Engineer: The target is an antitoxin Xre/MbcA/ParS toxin-binding domain-containing protein from Oscillatoriaceae, possibly just one domain of it.

Target sequence: MNPITNPESAEVQDYQARHEQLIEQLRRFMGGQMRYVEIWLNSPHPDLGGLTPQFFIDAGKIEVVESLAWAIEHCLIG

Starting nanobody, numbered sequentially along the chain: QVQLQESGGGLVQAGGSLRLSCAASGNTLSNLNMGWYRQAPGKEREFVAAISTKGTTLYADSVKGRFTISRDNAKNTVYLQMNSLKPEDTAVYYCASENSSYWGQGTQVTVSS

Co-folded model of the target and the binder:
């Protein structure tokens, strides 16, 4: 475990933890199958203007992907 | 297979502008979302910008308002217009396809103060 003596380091660890939790949420939706998670993350999505969830994660905008995953879990979007 | 080649990097003073190009060969970019990433020495690669096949754009917060990504499908090329450059923009800039399956070799951008 890396020491948290740098605010930037703590923010990176928090983002990584959110990323891992998002992956686990998606894996549960996909019947435990990580390959479908990777396909979904790298597929264009209409609600993202044709961009992929992975681009948003890379851009530091995981909250957009978290909202999309939540909406899918609660059957609010396709 | 797509082969990507970045160009347009160089040395520029802070506040200046550069335009990077990413030319593709071997296949068309028109059906691919494209992005720009950058990496400074000793640092992790970071996202800069992406553009969808329909022209929707996404920017990292650190460059929003200063950089503009665009595409010209007739020339099979993606561009990054970089304005109001800062020393922290110094890095090797890479273009990449949506799955990060195709990467260019990178072009060096150096911003002096």
């Amino acid at each position: 475990m890396n020491p948290i003596t740098n605010p930037e380091s703590a923010e990176v660890q928090d983002y990584q933890a959110r990323h891992e939790q998002l992956i686990e949420q998606l894996r549960r939706f996909m019947g435990g199958q990580m390959r479908y998670v990777e396909i979904w993350l790298n597929s264009p999505h209409p609600d993202l203007g044709g961009l992929t969830p992975q681009f948003f994660i890379d851009a530091g905008k995981i909250e957009v992907v978290e909202s999309l995953a939540w909406a899918i879990e609660h059957c609010l979007i396709g | 297979q797509v082969q990507l080649q970045e160009s347009g990097g160089g040395l520029v003073q802070a506040g200046g502008s550069l335009r990077l190009s990413c030319a593709a060969s071997g296949n068309t970019l028109s059906n691919l979302n494209m992005g720009w990433y950058r990496q400074a020495p000793g640092k992790e690669r970071e996202f800069v910008a992406a553009i969808s096949t329909k022209g929707t754009t996404l920017y990292a917060d650190s460059v929003k308002g200063r950089f503009t990504i665009s595409r010209d499908n007739a020339k099979n090329t993606v561009y990054l217009q970089m304005n109001s450059l800062k020393p922290e923009d110094t890095a090797v800039y890479y273009c990449a396809s949506e799955n990060s399956s195709y990467w260019g070799q990178g072009t060096q951008v150096t911003v002096s103060s």

Analyst: All structures and binding effects here are computed, not measured.

Engineer: The first step is Thr56Ile, in the binder's CDR2. What happens?

Analyst: It is predicted to be very damaging. Thr56 rests against target Gly49 and hydrogen-bonds to its backbone, whereas the variant has no reliable pose. Isoleucine lacks the hydroxyl, which probably matters beside exposed backbone.

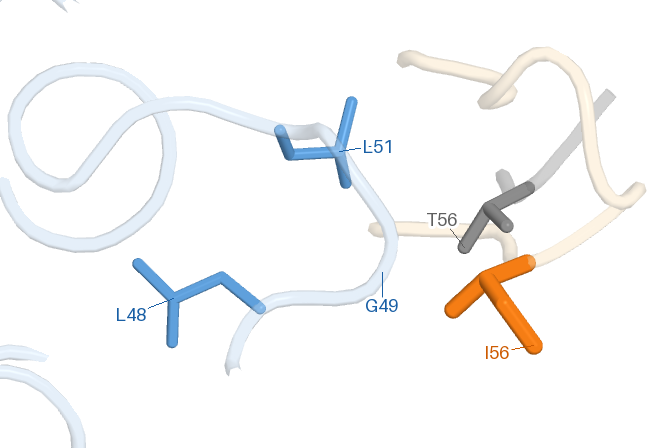
Thr56Ile near target Leu48, Gly49 and Leu51, with the old side chain gray, the new one orange and target residues blue. In every panel, a dashed line is a polar contact in that particular model; only those that persist from model to model count as bonds in the text.

Engineer: What about Glu98Asn, in CDR3?

Analyst: Predicted binding is improved, making this the parent. Glu98 packs against target Phe55, while the shorter, neutral asparagine only grazes Phe55 and Asn42. Elsewhere, binder Asn33 gains contact with Phe55, and Thr56 replaces Leu58 against target Leu51. The benefit may come from that resettling.

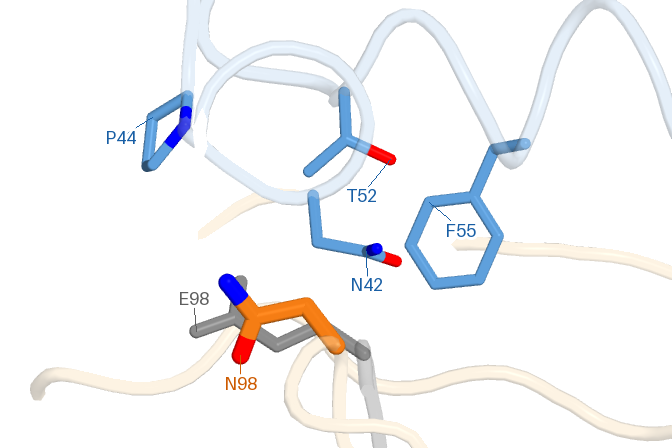
Glu98Asn with target Asn42, Pro44, Thr52 and Phe55.

Engineer: And Ala50Gly, in CDR2?

Analyst: The modelled interaction gets weaker. Alanine's methyl sits against target Phe55, but glycine hardly reaches that ring or Leu51, probably leaving a small hydrophobic gap.

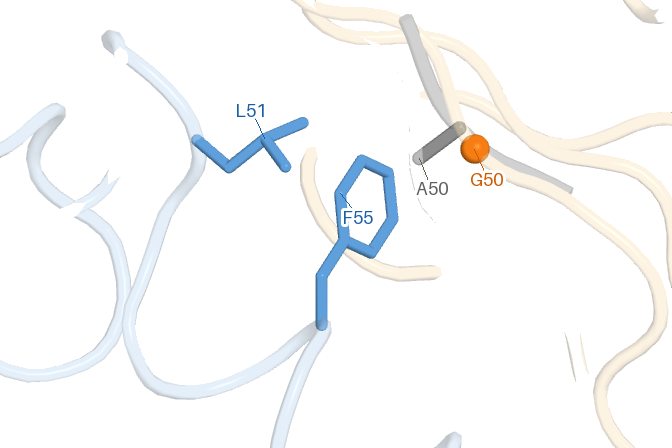
Ala50Gly beside target Leu51 and Phe55.

Engineer: How does Asn99Asp in CDR3 fare?

Analyst: It is expected to help, and is carried forward. The parent's Asn99 has no consistent contact, and aspartate merely brushes target Asn42. However, neighbouring Asn98 gains a hydrogen bond to the Asn42 backbone and packs against target Thr52, suggesting an indirect effect on the loop.

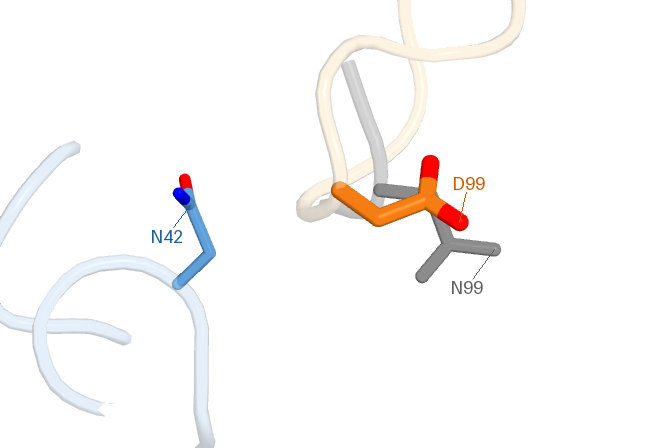
Asn99Asp near target Asn42.

Engineer: Suppose we combine Ala50Asp + Leu58Phe + Asn98Thr, across CDR2 and CDR3.

Analyst: Predicted binding is sharply reduced, with no dependable pose. All three original residues touch target Phe55, and Leu58 also meets Phe56, Ala59 and Lys61. Burying a charge or crowding this patch could be costly, but this step cannot separate the causes.

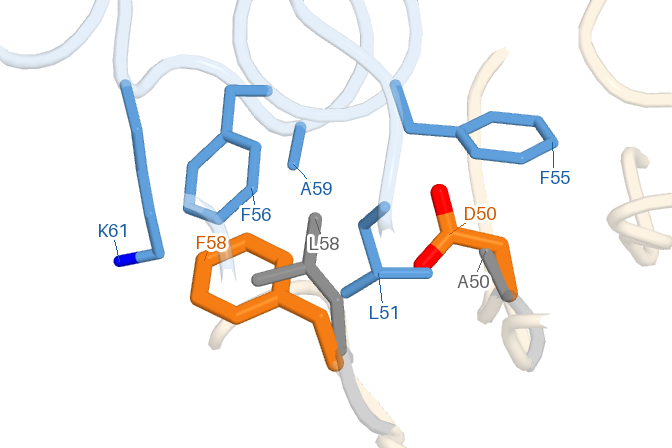
Leu58Phe and Ala50Asp overlaid on the parent's pose, with target Leu51, Phe55, Phe56, Ala59 and Lys61.

Engineer: What does Asn98Tyr do?

Analyst: It is expected to hurt badly. Asparagine bonds to the target's Asn42 backbone and fits against Thr52 and Phe55. The tyrosine variant's placement is uncertain, and its ring may be too bulky here.

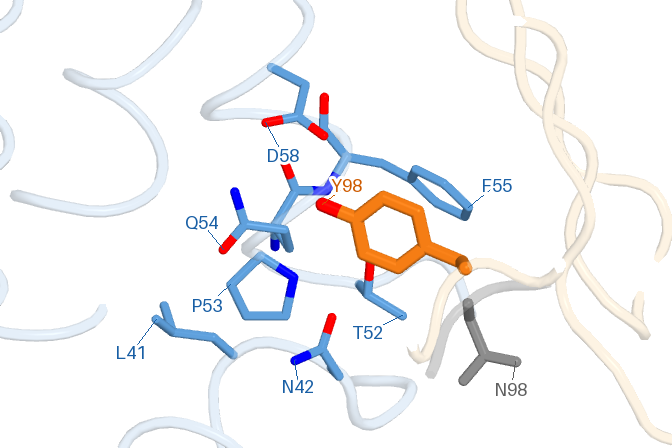
Asn98Tyr overlaid on the parent's pose, with target Asn42, Thr52, Gln54 and Phe55.

Engineer: And Ser52Pro, in CDR2?

Analyst: The modelled interaction gets much weaker. Ser52 lies against the target loop at Gly50 and Leu51, and no convincing complex emerges with proline. Losing the hydroxyl and constraining the backbone could both spoil that fit.

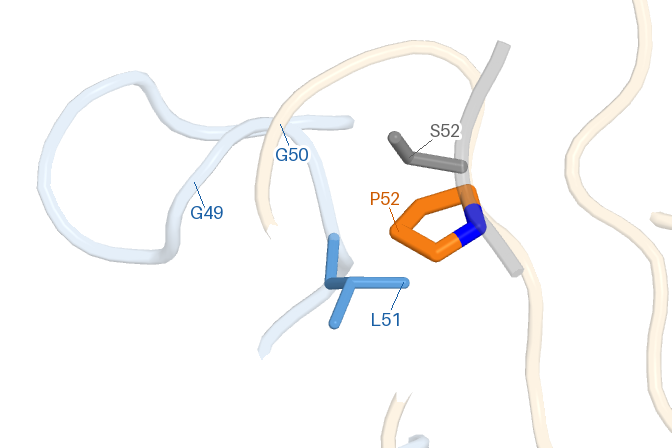
Ser52Pro overlaid on the parent's pose, with target Gly49, Gly50 and Leu51.

Engineer: What about Thr56Pro in the same loop?

Analyst: That is predicted to be severely damaging. Threonine packs against target Gly49 and Leu51, while the variant cannot be placed with confidence. Like isoleucine, proline has no hydroxyl to offer the Gly49 backbone, which supports a role for that hydrogen bond.

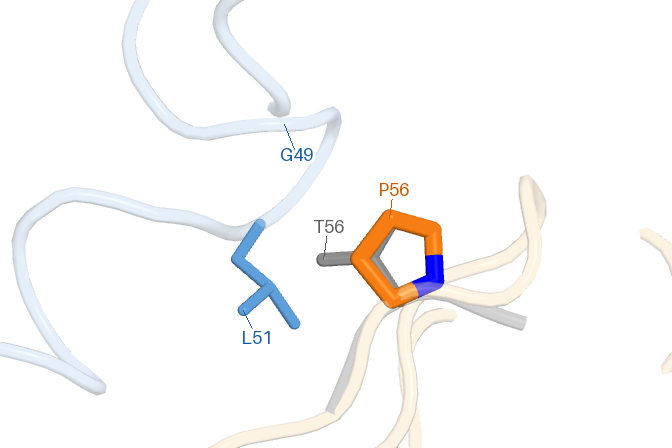
Thr56Pro overlaid on the parent's pose, with target Gly49 and Leu51.

Engineer: How does Asn98Lys compare with the parent?

Analyst: Predicted binding is greatly reduced, and the pose is unresolved. A long, positive side chain may be unable to reproduce asparagine's compact fit among target Asn42, Thr52 and Phe55.

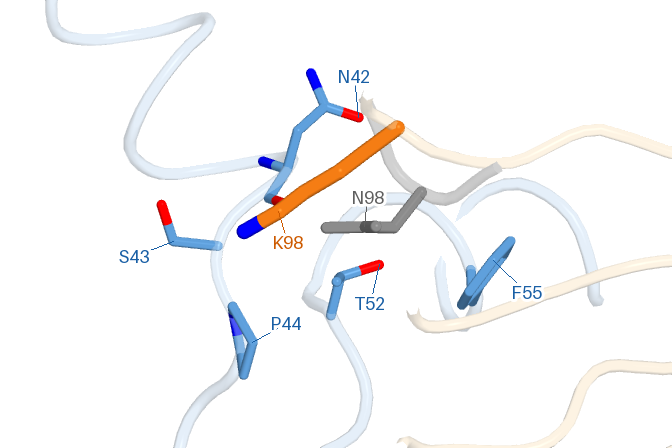
Asn98Lys overlaid on the parent's pose, with target Asn42, Pro44, Thr52 and Phe55.

Engineer: Next is Ser100Leu, further along CDR3.

Analyst: It is expected to hurt. Serine skims target Asn42, whereas leucine skims Asp58, and binder Asn33 loses its contact with Phe55. A hydrophobic side chain seems to gain little among these polar neighbours.

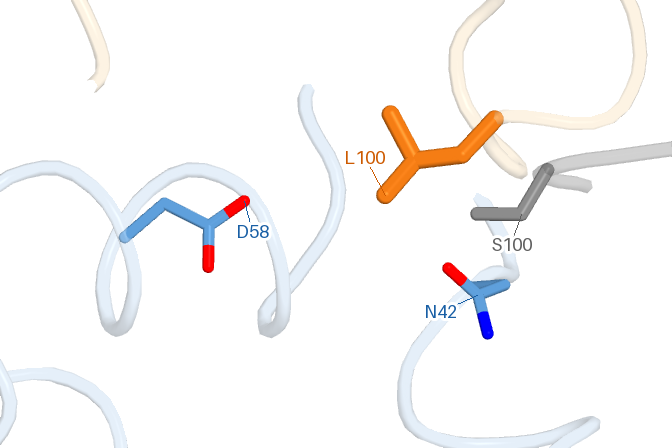
Ser100Leu with target Asn42 and Asp58.

Engineer: What about Met34Ile + Asn98Glu + Ser100Arg, spanning CDR1 and CDR3?

Analyst: The combination is predicted to be advantageous and becomes the parent. Arg100 reaches further than serine, packing against target Gln54 and forming a salt bridge with Asp58. The restored Glu98 lies against Pro44 and Phe55, without asparagine's backbone bond. Ile34, like methionine, scarcely meets Phe55. The salt bridge is a plausible contributor, but no replacement is isolated.

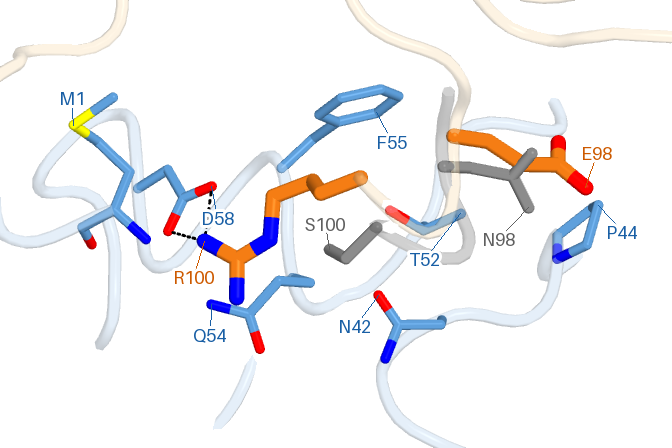
Asn98Glu and Ser100Arg with target Asn42, Pro44, Gln54, Phe55 and Asp58.

Engineer: From there, what does Glu98Leu do?

Analyst: The modelled interaction gets far weaker, leaving no trustworthy pose. Although glutamate packs against target Pro44 and Phe55, a hydrophobic substitute does not suffice. Its polar tip or unbranched shape may matter.

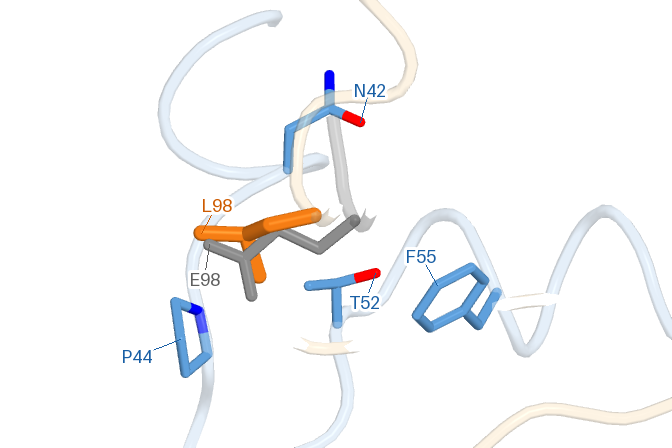
Glu98Leu with target Asn42, Pro44, Thr52 and Phe55.

Engineer: And Glu98Phe?

Analyst: Predicted binding is strongly reduced. The ring keeps contact with target Pro44 and picks up Thr52, but loses Phe55. Together with the earlier variants, this suggests the position suits a modest amide or acidic side chain.

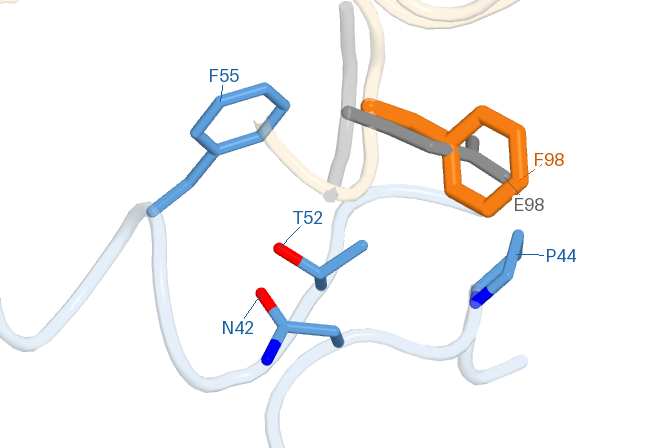
Glu98Phe with target Asn42, Pro44, Thr52 and Phe55.

Engineer: Consider Asn33Phe + Ala50Asp + Arg100His, one in each CDR.

Analyst: That set is expected to hurt greatly, and yields no credible complex. Phenylalanine cannot make Asn33's side-chain hydrogen bond to the target's Gly50 backbone, aspartate brings charge beside Phe55, and histidine is a poor substitute in the Asp58 salt bridge. Any of these could contribute.

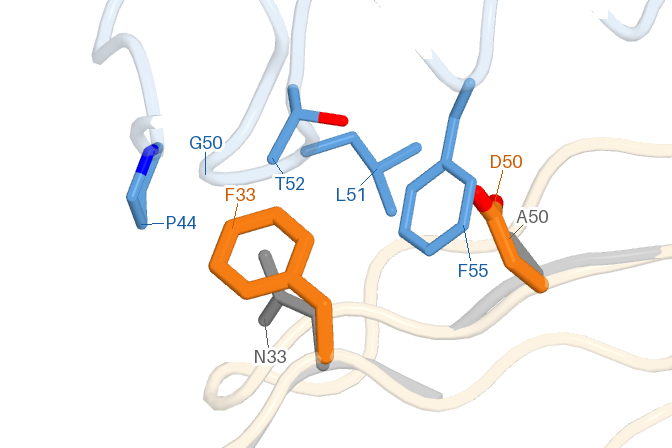
Asn33Phe and Ala50Asp overlaid on the parent's pose, with target Gly50, Leu51 and Phe55.

Engineer: What about Gly35Tyr + Glu98Phe + Asp99Ser, in CDR1 and CDR3?

Analyst: Together they are predicted to be highly damaging, with the pose left in doubt. Gly35 sits just within reach of target Phe55, so tyrosine may crowd it, and Asp99's contact with Asn42 is at stake. Glu98Phe alone already carries a large predicted penalty, so the other replacements' effects are unclear.

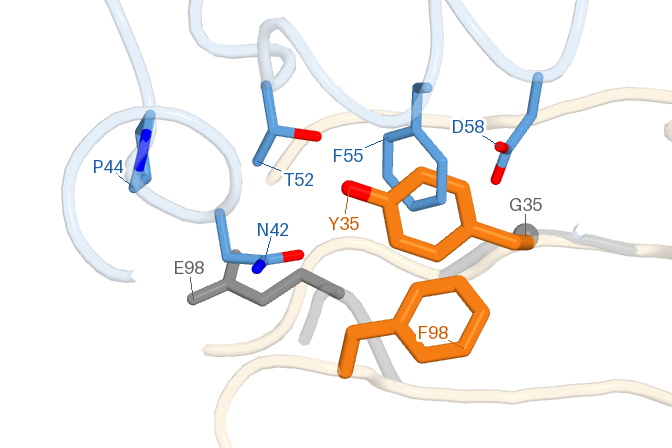
Glu98Phe and Gly35Tyr overlaid on the parent's pose, with target Asn42, Pro44, Phe55 and Asp58.

Engineer: And Leu58Phe on its own?

Analyst: Predicted binding is heavily reduced. Leucine nestles among target Phe55, Phe56, Ala59 and Lys61, while the variant finds no well-defined pose. Both side chains are hydrophobic, so size and shape are the likely problem.

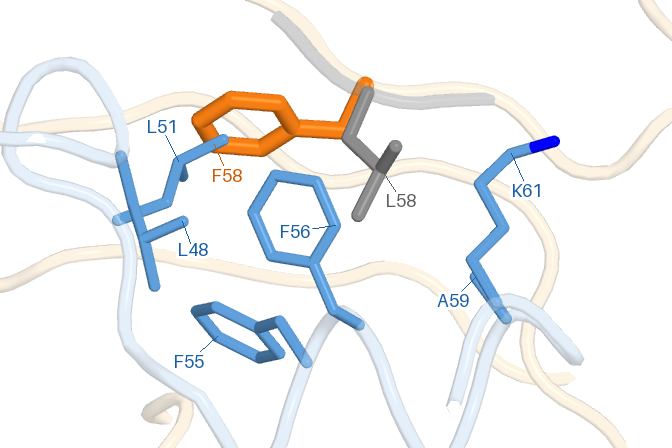
Leu58Phe overlaid on the parent's pose, with target Phe55, Phe56, Ala59 and Lys61.

Engineer: What does Asn33Gly do in CDR1?

Analyst: The modelled interaction gets stronger, and the replacement is kept. Glycine gives up asparagine's bond to target Gly50 and its packing against Phe55, making no lasting contact itself. Meanwhile, Glu98 gains packing against target Thr52, and Arg100 hydrogen-bonds to Asn42. Removing the side chain may give CDR3 room to settle.

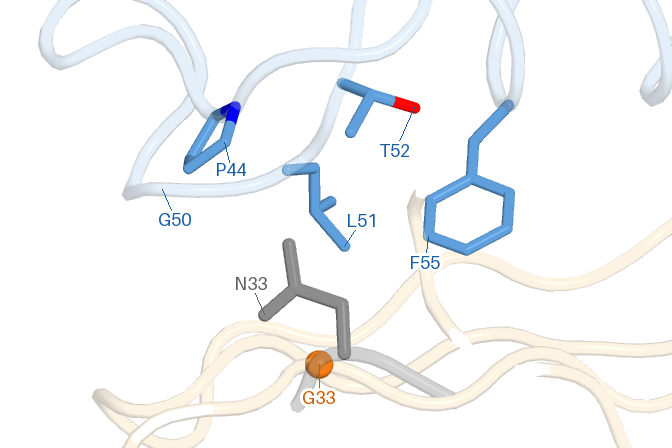
Asn33Gly with target Pro44, Gly50, Leu51, Thr52 and Phe55.

Engineer: Which design comes out best overall?

Analyst: That one, carrying Asn33Gly + Met34Ile + Asn99Asp + Ser100Arg, with position 98 back to glutamate. Its predicted binding is much improved over the start, and its modelled interface is confident.

Final sequence: QVQLQESGGGLVQAGGSLRLSCAASGNTLSNLGIGWYRQAPGKEREFVAAISTKGTTLYADSVKGRFTISRDNAKNTVYLQMNSLKPEDTAVYYCASEDRSYWGQGTQVTVSS

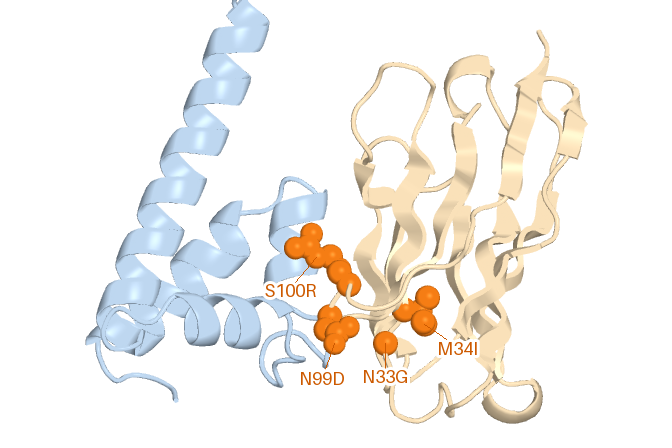
The final complex, with the target pale blue, the binder pale orange and side chains that differ from the start as orange spheres.

Engineer: So what does this target want from a binder?

Analyst: The predictions favor a close fit around target Phe55, supplied by the binder's small Ala50, aliphatic Leu58 and Glu98, along with framework Tyr37 and Phe47. The target's Gly49 to Leu51 loop suits small hydroxyl-bearing residues, with binder Ser52 and Thr56 both hydrogen-bonding to the Gly49 backbone.

Polar partners complete the site. Target Asp58 takes a hydrogen bond from Tyr37 and a salt bridge from Arg100, which also reaches Asn42 and Gln54. Target Lys61 pairs with framework Asp61. These framework roles rest on modelled contacts alone, since none was varied. Glycine at binder position 33 and aspartate at 99 appear to help indirectly.

In the binder, the predictions favor glutamate or asparagine at 98 over aromatics, leucine or lysine. They also argue against glycine at 50, proline at 52 or 56, isoleucine at 56, phenylalanine at 58 and leucine at 100.